Mutating a minibinder against a Streptosporangiales DUF222 protein

Target, a DUF222 domain-containing protein from Streptosporangiales (possibly one domain of it): MVGNRVMALSDGEAVSALWLVLEQQGSPLDAARLRADEARVAEAAGREDIRAEIGPDEKATPGDAARAALLYLAESDPGTVARAAEIAATGRAERFDPALIGVGALVLIAVRTEFKLERDPEKGWAFKLHHRPMRDSTLGRLISKLIGLYPPP

Starting binder, 89 residues: SKVKLTPAQKEYVEKILKLVAEFYEKQGYSKEDREKLVKELREKIYKGLEKDPMYGRYLLFLLEIFLEKGDVENIDEVLEDIKKVADRQ

In silico complex, binder last:
């Protein structure tokens, strides 16, 4: 099953596989742009209001967020997710630091139909949700992992 | 090669080639040699994308990451991987 393959990925493999799925969907994903967007996501995820409402299950690694995003994307495109996981597991993914990739930015792209990042002139960057996700859904678990990437001090 | 790339994918390939040209410049290659190497690499990239589109894109992504780090050994290894996929039977 695709889910078992996804959960077996290391952090570097999972982030690489997520990048591949999103690139296959047509997103322009250069590393510099991802890092710039990552800073904005980190600011939004650190806000008290989102943490009070959704909150992480626990502290998350980049791979935790990437694996959760892959499970979410596999609901609509399991074949692409399976192929991306296969490629990432046989490549050179273990030779790079997944922290160099803006995984929060990748997750935001993966869920772009559900919520987006907006600049509030008084508060800075914030998430705007169309609908509150169910806690036990793949989307709810993914958002919990996304917030968990940026634990409070 | 007859591989179909979107305009965004073509732009990304050209961005990578520009970064590779800068890498060759730092390695001491002349302008003439850099242009020849970039032309050859472009041909290998497109051929590899024809043979295995997802793997070819993965290799470009790794190349960008390692070029940004200045990781010469991994840059060289990914460039070799690009050549291998292009030359696959």

The site is largely helical. The binder's third helix lies across target residues Trp19, Leu20, Ile87, Phe96 and Ile101, a hydrophobic surface bordered by acidic Glu23 and Asp30 and basic Arg35, Arg83, Arg92 and Arg95. All structures are models, and every statement about binding comes from computation, not measurement. Each mutant is built on the parent, the best design so far, and compared with it.

1. Y58F/E64S/D81N scores far below the parent, with no reliable pose. In the parent, binder Tyr58 rests against target Ser16, Leu20, Ile87 and Gly91 and hydrogen-bonds to the backbone of Arg92 and Ala93. Phenylalanine keeps the ring but lacks the hydroxyl. Serine shortens binder Glu64, which touches target Asp30 and Ala31, and asparagine removes the charge that pairs binder Asp81 with target Arg92. Any of these losses could contribute.

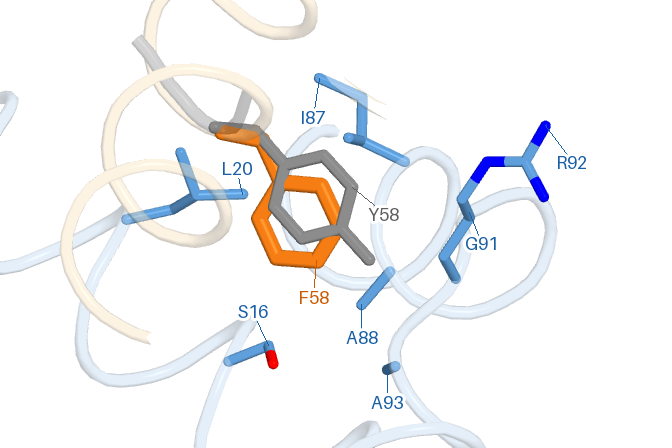
Y58F laid onto the parent's pose near target Leu20, Ile87, Arg92 and Ala93, with the old side chain gray, the new one orange and target residues blue. Only one of the repeated predictions is pictured each time, with dashes for its possible hydrogen bonds; the text goes by what most predictions agree on, which may be fewer bonds.

2. With Y12M/K15N/Y58Q, predicted affinity falls steeply and the binder cannot be placed with confidence. On the binder's first helix, Tyr12 normally touches target Trp19 and Asp30, while Lys15 forms a salt bridge with Asp30 that neutral asparagine cannot make. Glutamine at binder position 58 also replaces a broad ring with a flexible polar chain, probably a poor partner for target Leu20 and Ile87.

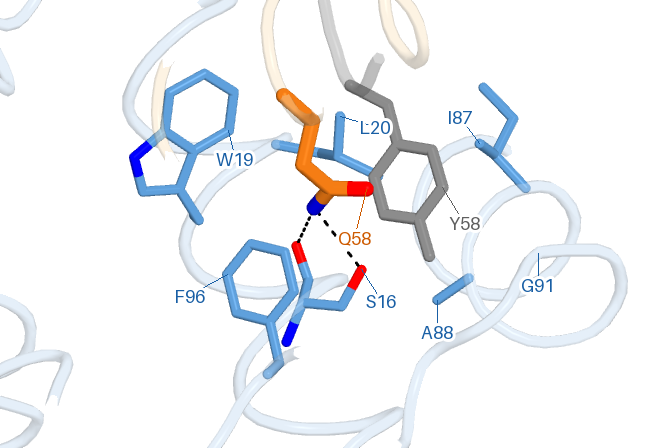
Y58Q with target Ser16, Trp19, Leu20, Ile87 and Phe96.

3. The predicted effect of F61A/V78I is negative, and the pose is uncertain. Binder Phe61, on helix 3, contacts target Ser16, Trp19 and Ile101, and alanine would leave most of that space empty. Binder Val78, on helix 4, only grazes target Arg92. The missing ring is the likelier cause, though the two mutations are not separated.

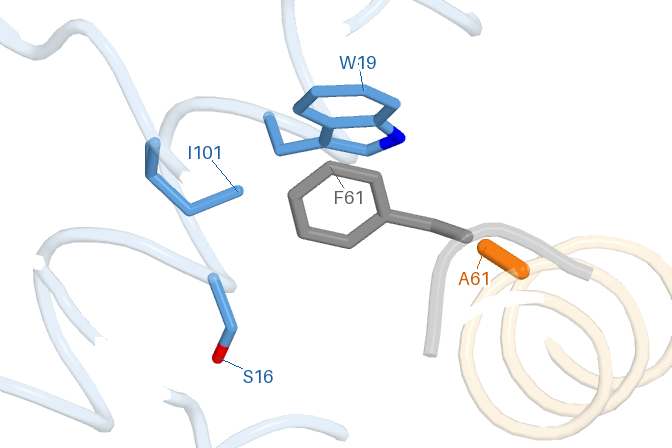
F61A with target Ser16, Trp19 and Ile101.

4. Q9M/D52E/F61Y scores well below the parent and yields no dependable complex. Binder Gln9 has only marginal contact with target Glu23. Binder Asp52, in a loop, pairs with target Arg83; glutamate preserves its charge but extends its reach. Tyrosine at binder position 61 adds a hydroxyl that may be hard to accommodate beside target Trp19 and Ile101. Even conservative substitutions can be costly in combination.

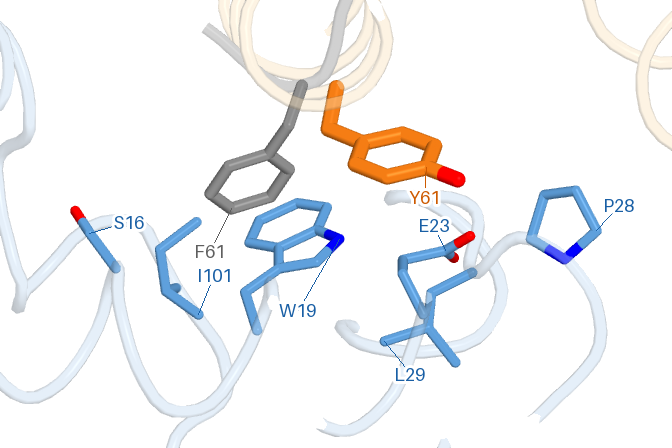
F61Y with target Ser16, Trp19, Pro28, Leu29 and Ile101.

5. For M54Q/Y55F, predicted affinity falls sharply, leaving the binding mode unresolved. Binder Met54, early in helix 3, nestles among target Leu20, Arg83, Ala84 and Ile87, whereas binder Tyr55 merely brushes Ile87. Glutamine is about as long as methionine, but burying its amide on this mostly nonpolar surface plausibly costs favorable interactions with water.

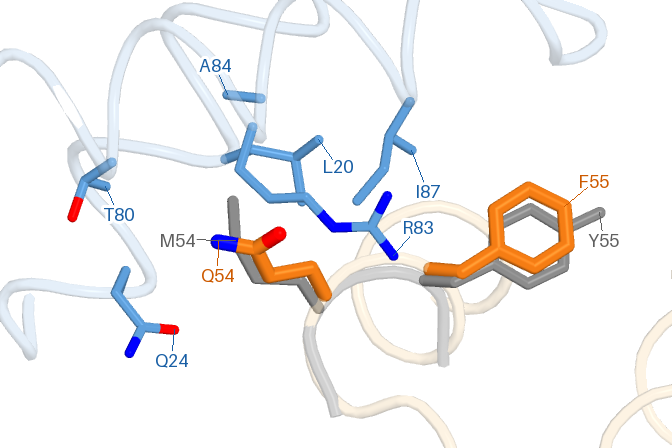
M54Q and Y55F laid onto the parent's pose near target Leu20, Arg83, Ala84 and Ile87.

6. E64A/I65L leaves predicted affinity essentially unchanged. Alanine at binder position 64 gives up the contacts with target Asp30 and Ala31, including a backbone hydrogen bond, but also removes a negative charge beside Asp30. Binder Leu65 covers target Phe96 and Ile101, as isoleucine did. Elsewhere, binder Tyr55 settles against target Ile87 and binder Tyr12 loses touch with target Trp19 and Asp30. Gains and losses may cancel, and the parent is kept.

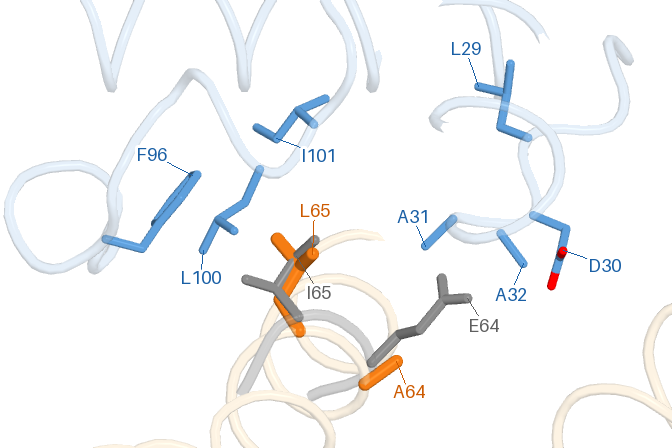
I65L and E64A with target Asp30, Ala31, Phe96 and Ile101.

7. R57M/Y58Q/F61Y has a strongly negative predicted effect, and no trustworthy pose emerges. Binder Arg57 normally forms a salt bridge with target Glu23 and a hydrogen bond with Gln24, neither of which methionine can reproduce. The other two mutations put polar groups on the central face of helix 3. Both appeared in earlier low-scoring mutants, but never alone.

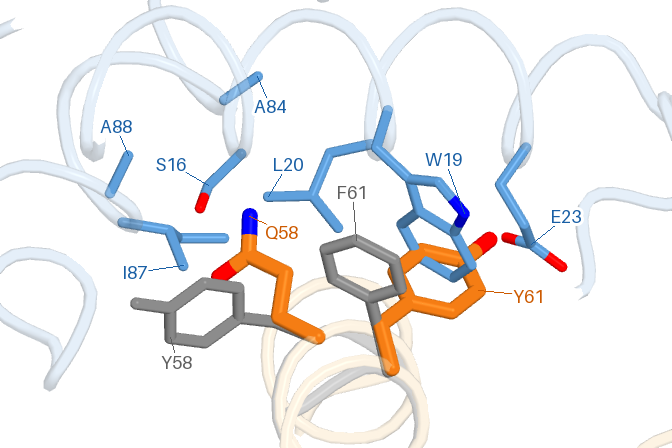
Y58Q and F61Y laid onto the parent's pose near target Ser16, Trp19, Leu20 and Ile87.

8. Predicted affinity falls a long way with R57Y/F61L, whose position on the target is uncertain. Tyrosine at binder position 57 can form hydrogen bonds but offers no positive charge to target Glu23. Leucine keeps binder position 61 hydrophobic, yet its smaller, branched side chain may fit target Trp19 and Ile101 less well than a flat ring.

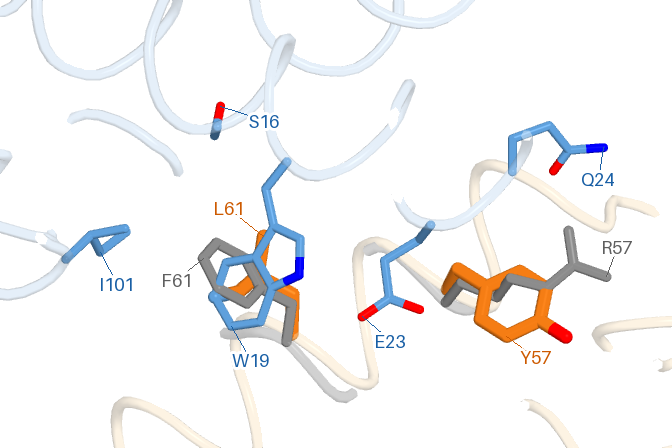
F61L and R57Y with target Trp19, Glu23, Gln24 and Ile101.

9. E64K/D81Y scores far below the parent, without a credible pose. Lysine at binder position 64 should in principle suit target Asp30 better than glutamate does. On helix 4, however, bulky neutral tyrosine replaces binder Asp81 and cannot keep its salt bridge to target Arg92. This is the second heavy predicted loss among mutants lacking that charge.

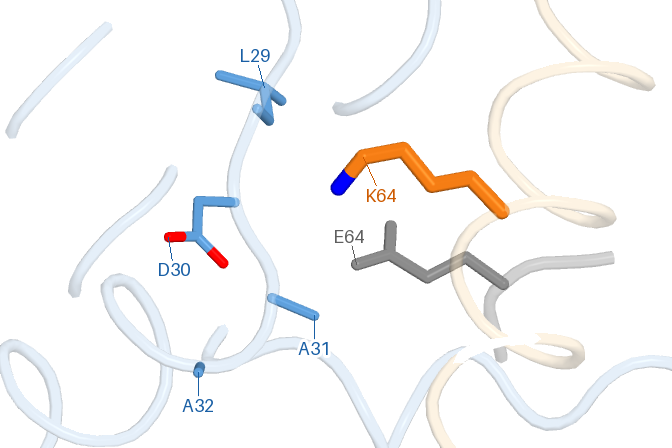
E64K with target Leu29, Asp30, Ala31 and Ala32.

10. With Y12R/E64K, predicted affinity rises. Binder Arg12 trades tyrosine's contacts with target Trp19 and Asp30 for a salt bridge to Glu23. Binder Lys64 makes no persistent contact, although the repulsion with target Asp30 is gone. Binder Tyr55 gains packing against target Ile87, while the salt bridges from binder Lys15 to target Asp30 and binder Glu68 to target Arg35 disappear. The new pairing with Glu23 may outweigh those losses, but neither mutation is isolated. Since E64K is tolerated here, D81Y becomes the stronger suspect in mutant 9. Y12R/E64K is now the parent.

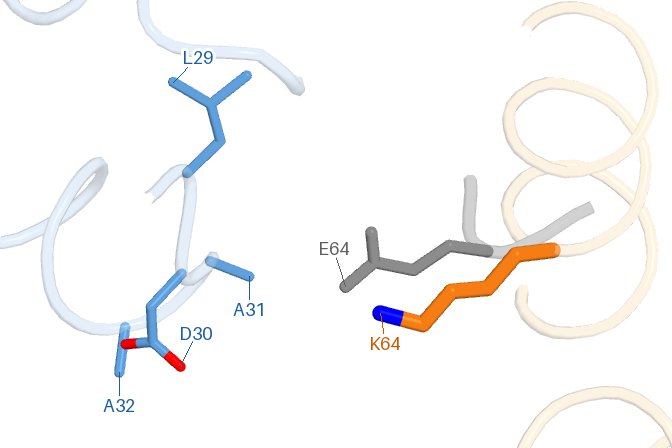
E64K with target Leu29, Asp30, Ala31 and Ala32.

11. M54L/K69A/N74R scores below the new parent. Binder Leu54 retains methionine's contacts with target Leu20, Gln24, Arg83 and Ile87 but misses Ala84. Binder Ala69 no longer reaches target Leu100. On helix 4, binder Arg74 still lies against target Arg95, but exchanges asparagine's hydrogen bond for a close approach of positive charges. Binder Tyr58 gains a hydrogen bond to target Ser16 and loses contact with Gly91. Thinner packing and repulsion could both account for the drop.

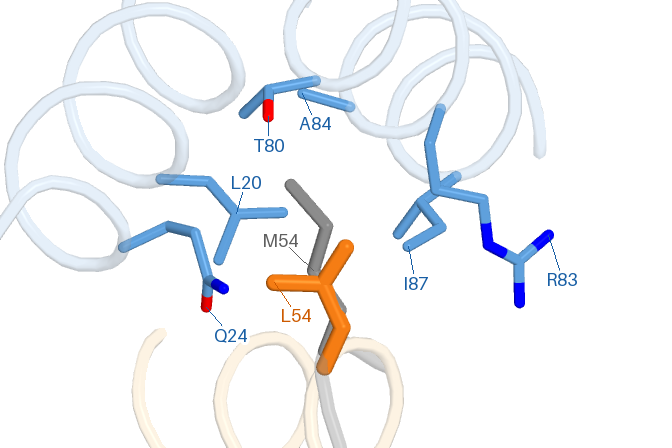
M54L with target Leu20, Gln24, Arg83, Ala84 and Ile87.

12. The predicted effect of S1Q/D52T is large and negative, with no well-defined complex. Binder Ser1, at the chain's tip, has no lasting target contact. Threonine at binder position 52 removes the charge that pairs with target Arg83, making it the more probable cause.

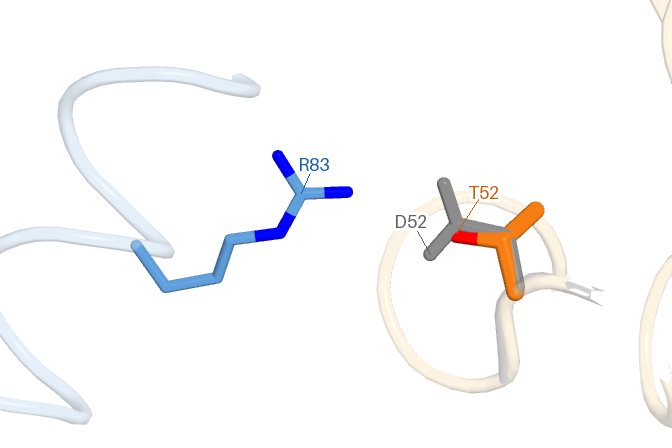
D52T laid onto the parent's pose beside target Arg83.

13. D52T/Y55A also scores far below the parent and lacks a reliable pose. Besides removing the salt bridge to target Arg83, it strips away the ring that binder Tyr55 now rests on target Ile87. Two large drops sharing D52T point toward Asp52. The glutamate in mutant 4 also accompanied a large drop, so length may matter as well as charge.

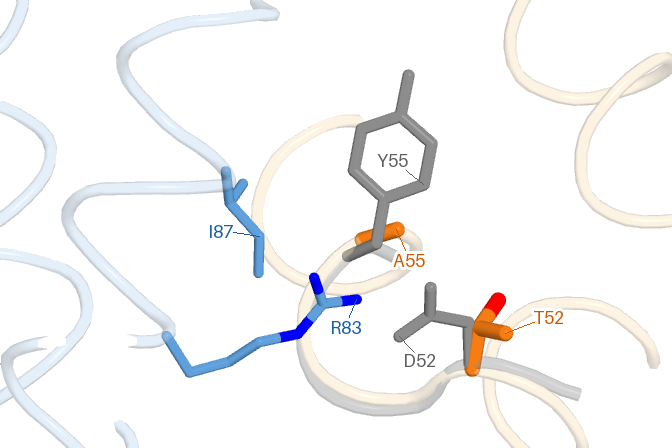
Y55A and D52T laid onto the parent's pose near target Arg83 and Ile87.

14. Y58V/L62Y makes predicted affinity fall heavily, and the docking becomes uncertain. Valine is likely too short to span target Leu20, Ile87, Ala88 and Gly91 as binder Tyr58 does, and it has no hydroxyl for the backbone of target Arg92 and Ala93. One turn along helix 3, tyrosine may crowd the space binder Leu62 occupies against target Arg92 and Phe96.

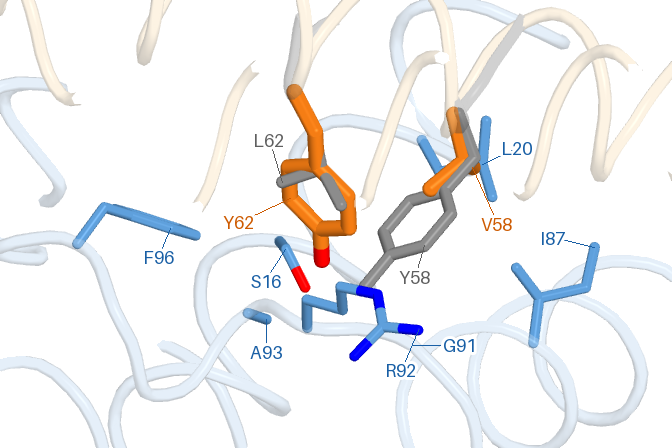
Y58V and L62Y laid onto the parent's pose near target Leu20, Ile87, Arg92 and Phe96.

15. For M54Q/E77Q, the predicted effect is strongly negative and the pose unresolved. As in mutant 5, an amide replaces binder Met54 beside target Leu20, Ala84 and Ile87. The second mutation neutralizes binder Glu77, which forms salt bridges from helix 4 to target Arg92 and Arg95. Both nonpolar packing and charge pairing may suffer.

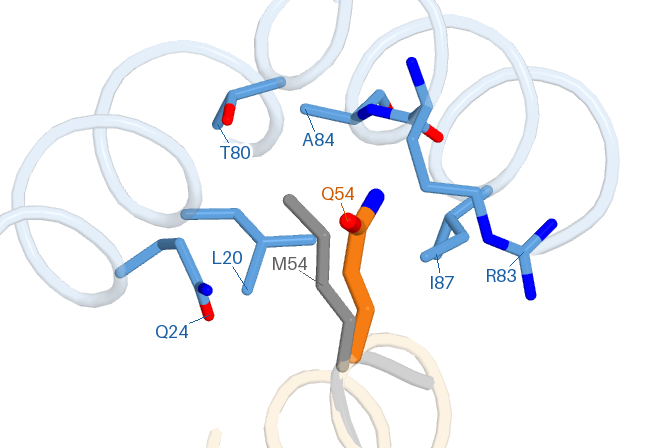
M54Q laid onto the parent's pose near target Leu20, Arg83, Ala84 and Ile87.

16. F23Y/L62E/K64E scores above the parent. Binder Glu62 gives up leucine's contact with target Phe96 but still lies along Arg92, adding a salt bridge and a hydrogen bond to its backbone. Binder Phe66 and Val78 also close in on Arg92, while binder Glu77 and Asn74 lose packing against target Arg92 and Arg95, respectively. Binder position 23, on helix 1, makes no sustained target contact as either residue, and restoring binder Glu64 returns a like charge beside target Asp30. The contacts suggest L62E drives the gain, though it is not tested alone. This mutant becomes the parent.

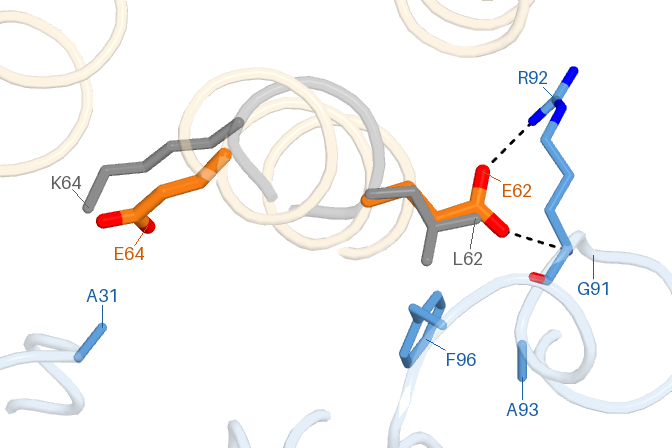
L62E and K64E with target Ala31, Gly91, Arg92, Ala93 and Phe96.

17. Predicted affinity falls with I65V/N74L. Binder Val65 keeps target Phe96 but no longer reaches Ile101, which both isoleucine and leucine do, suggesting that side-chain size matters here. Binder Leu74 touches target Arg95 but cannot make asparagine's hydrogen bond. The salt bridge from binder Glu77 to target Arg92 is lost too. The parent is retained.

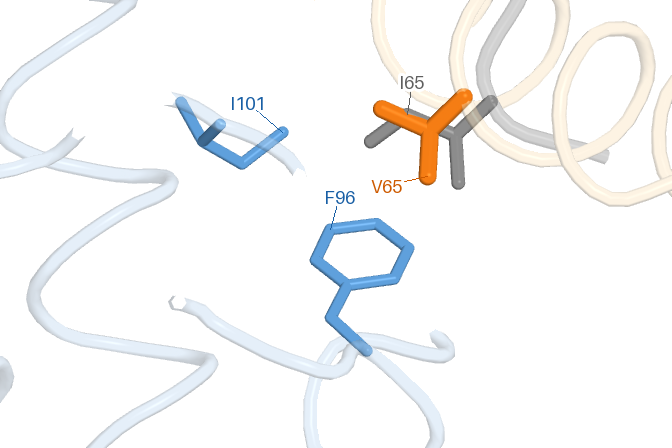
I65V with target Phe96 and Ile101.

The best design is mutant 16, which scores far above the start and has a confidently predicted interface. It carries Y12R/F23Y/L62E, with position 64 back at glutamate.

Final binder: SKVKLTPAQKERVEKILKLVAEYYEKQGYSKEDREKLVKELREKIYKGLEKDPMYGRYLLFELEIFLEKGDVENIDEVLEDIKKVADRQ

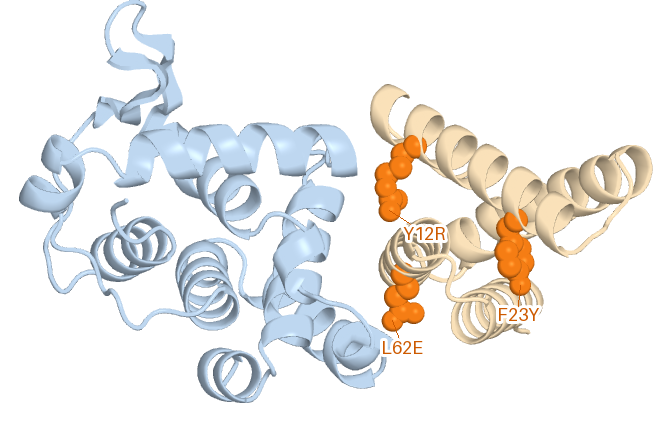
The final complex, with the target pale blue, the binder pale orange and side chains that differ from the start as orange spheres.

In the final model, binder Arg12 lies against target Trp19, and binder Gln9 hydrogen-bonds to target Glu23. The Arg12 salt bridge of mutant 10 is absent, so that explanation remains tentative. Binder Lys15 and Glu68 again pair with target Asp30 and Arg35.

For this target, the predictions favor a hydrophobic face on binder helix 3: Met54 against target Leu20 and Ala84, Tyr58 across Leu20 and Ile87, Phe61 against Trp19 and Ile101, and isoleucine or leucine at 65 covering Phe96 and Ile101. Around it, they favor binder Asp52 for target Arg83, binder Arg57 beside target Glu23 and Gln24, and arginine at binder position 12. Target Arg92 and Arg95 appear best served by acidic binder residues at 62, 77 and 81, with Asn74 as a hydrogen-bond partner for Arg95. Binder position 64 is comparatively tolerant. The predictions argue against shrinking the central side chains or making them more polar, neutralizing the acids that face target arginines, and placing a positive charge beside target Arg95. Because every mutant combines mutations, these preferences are inferred from patterns across them.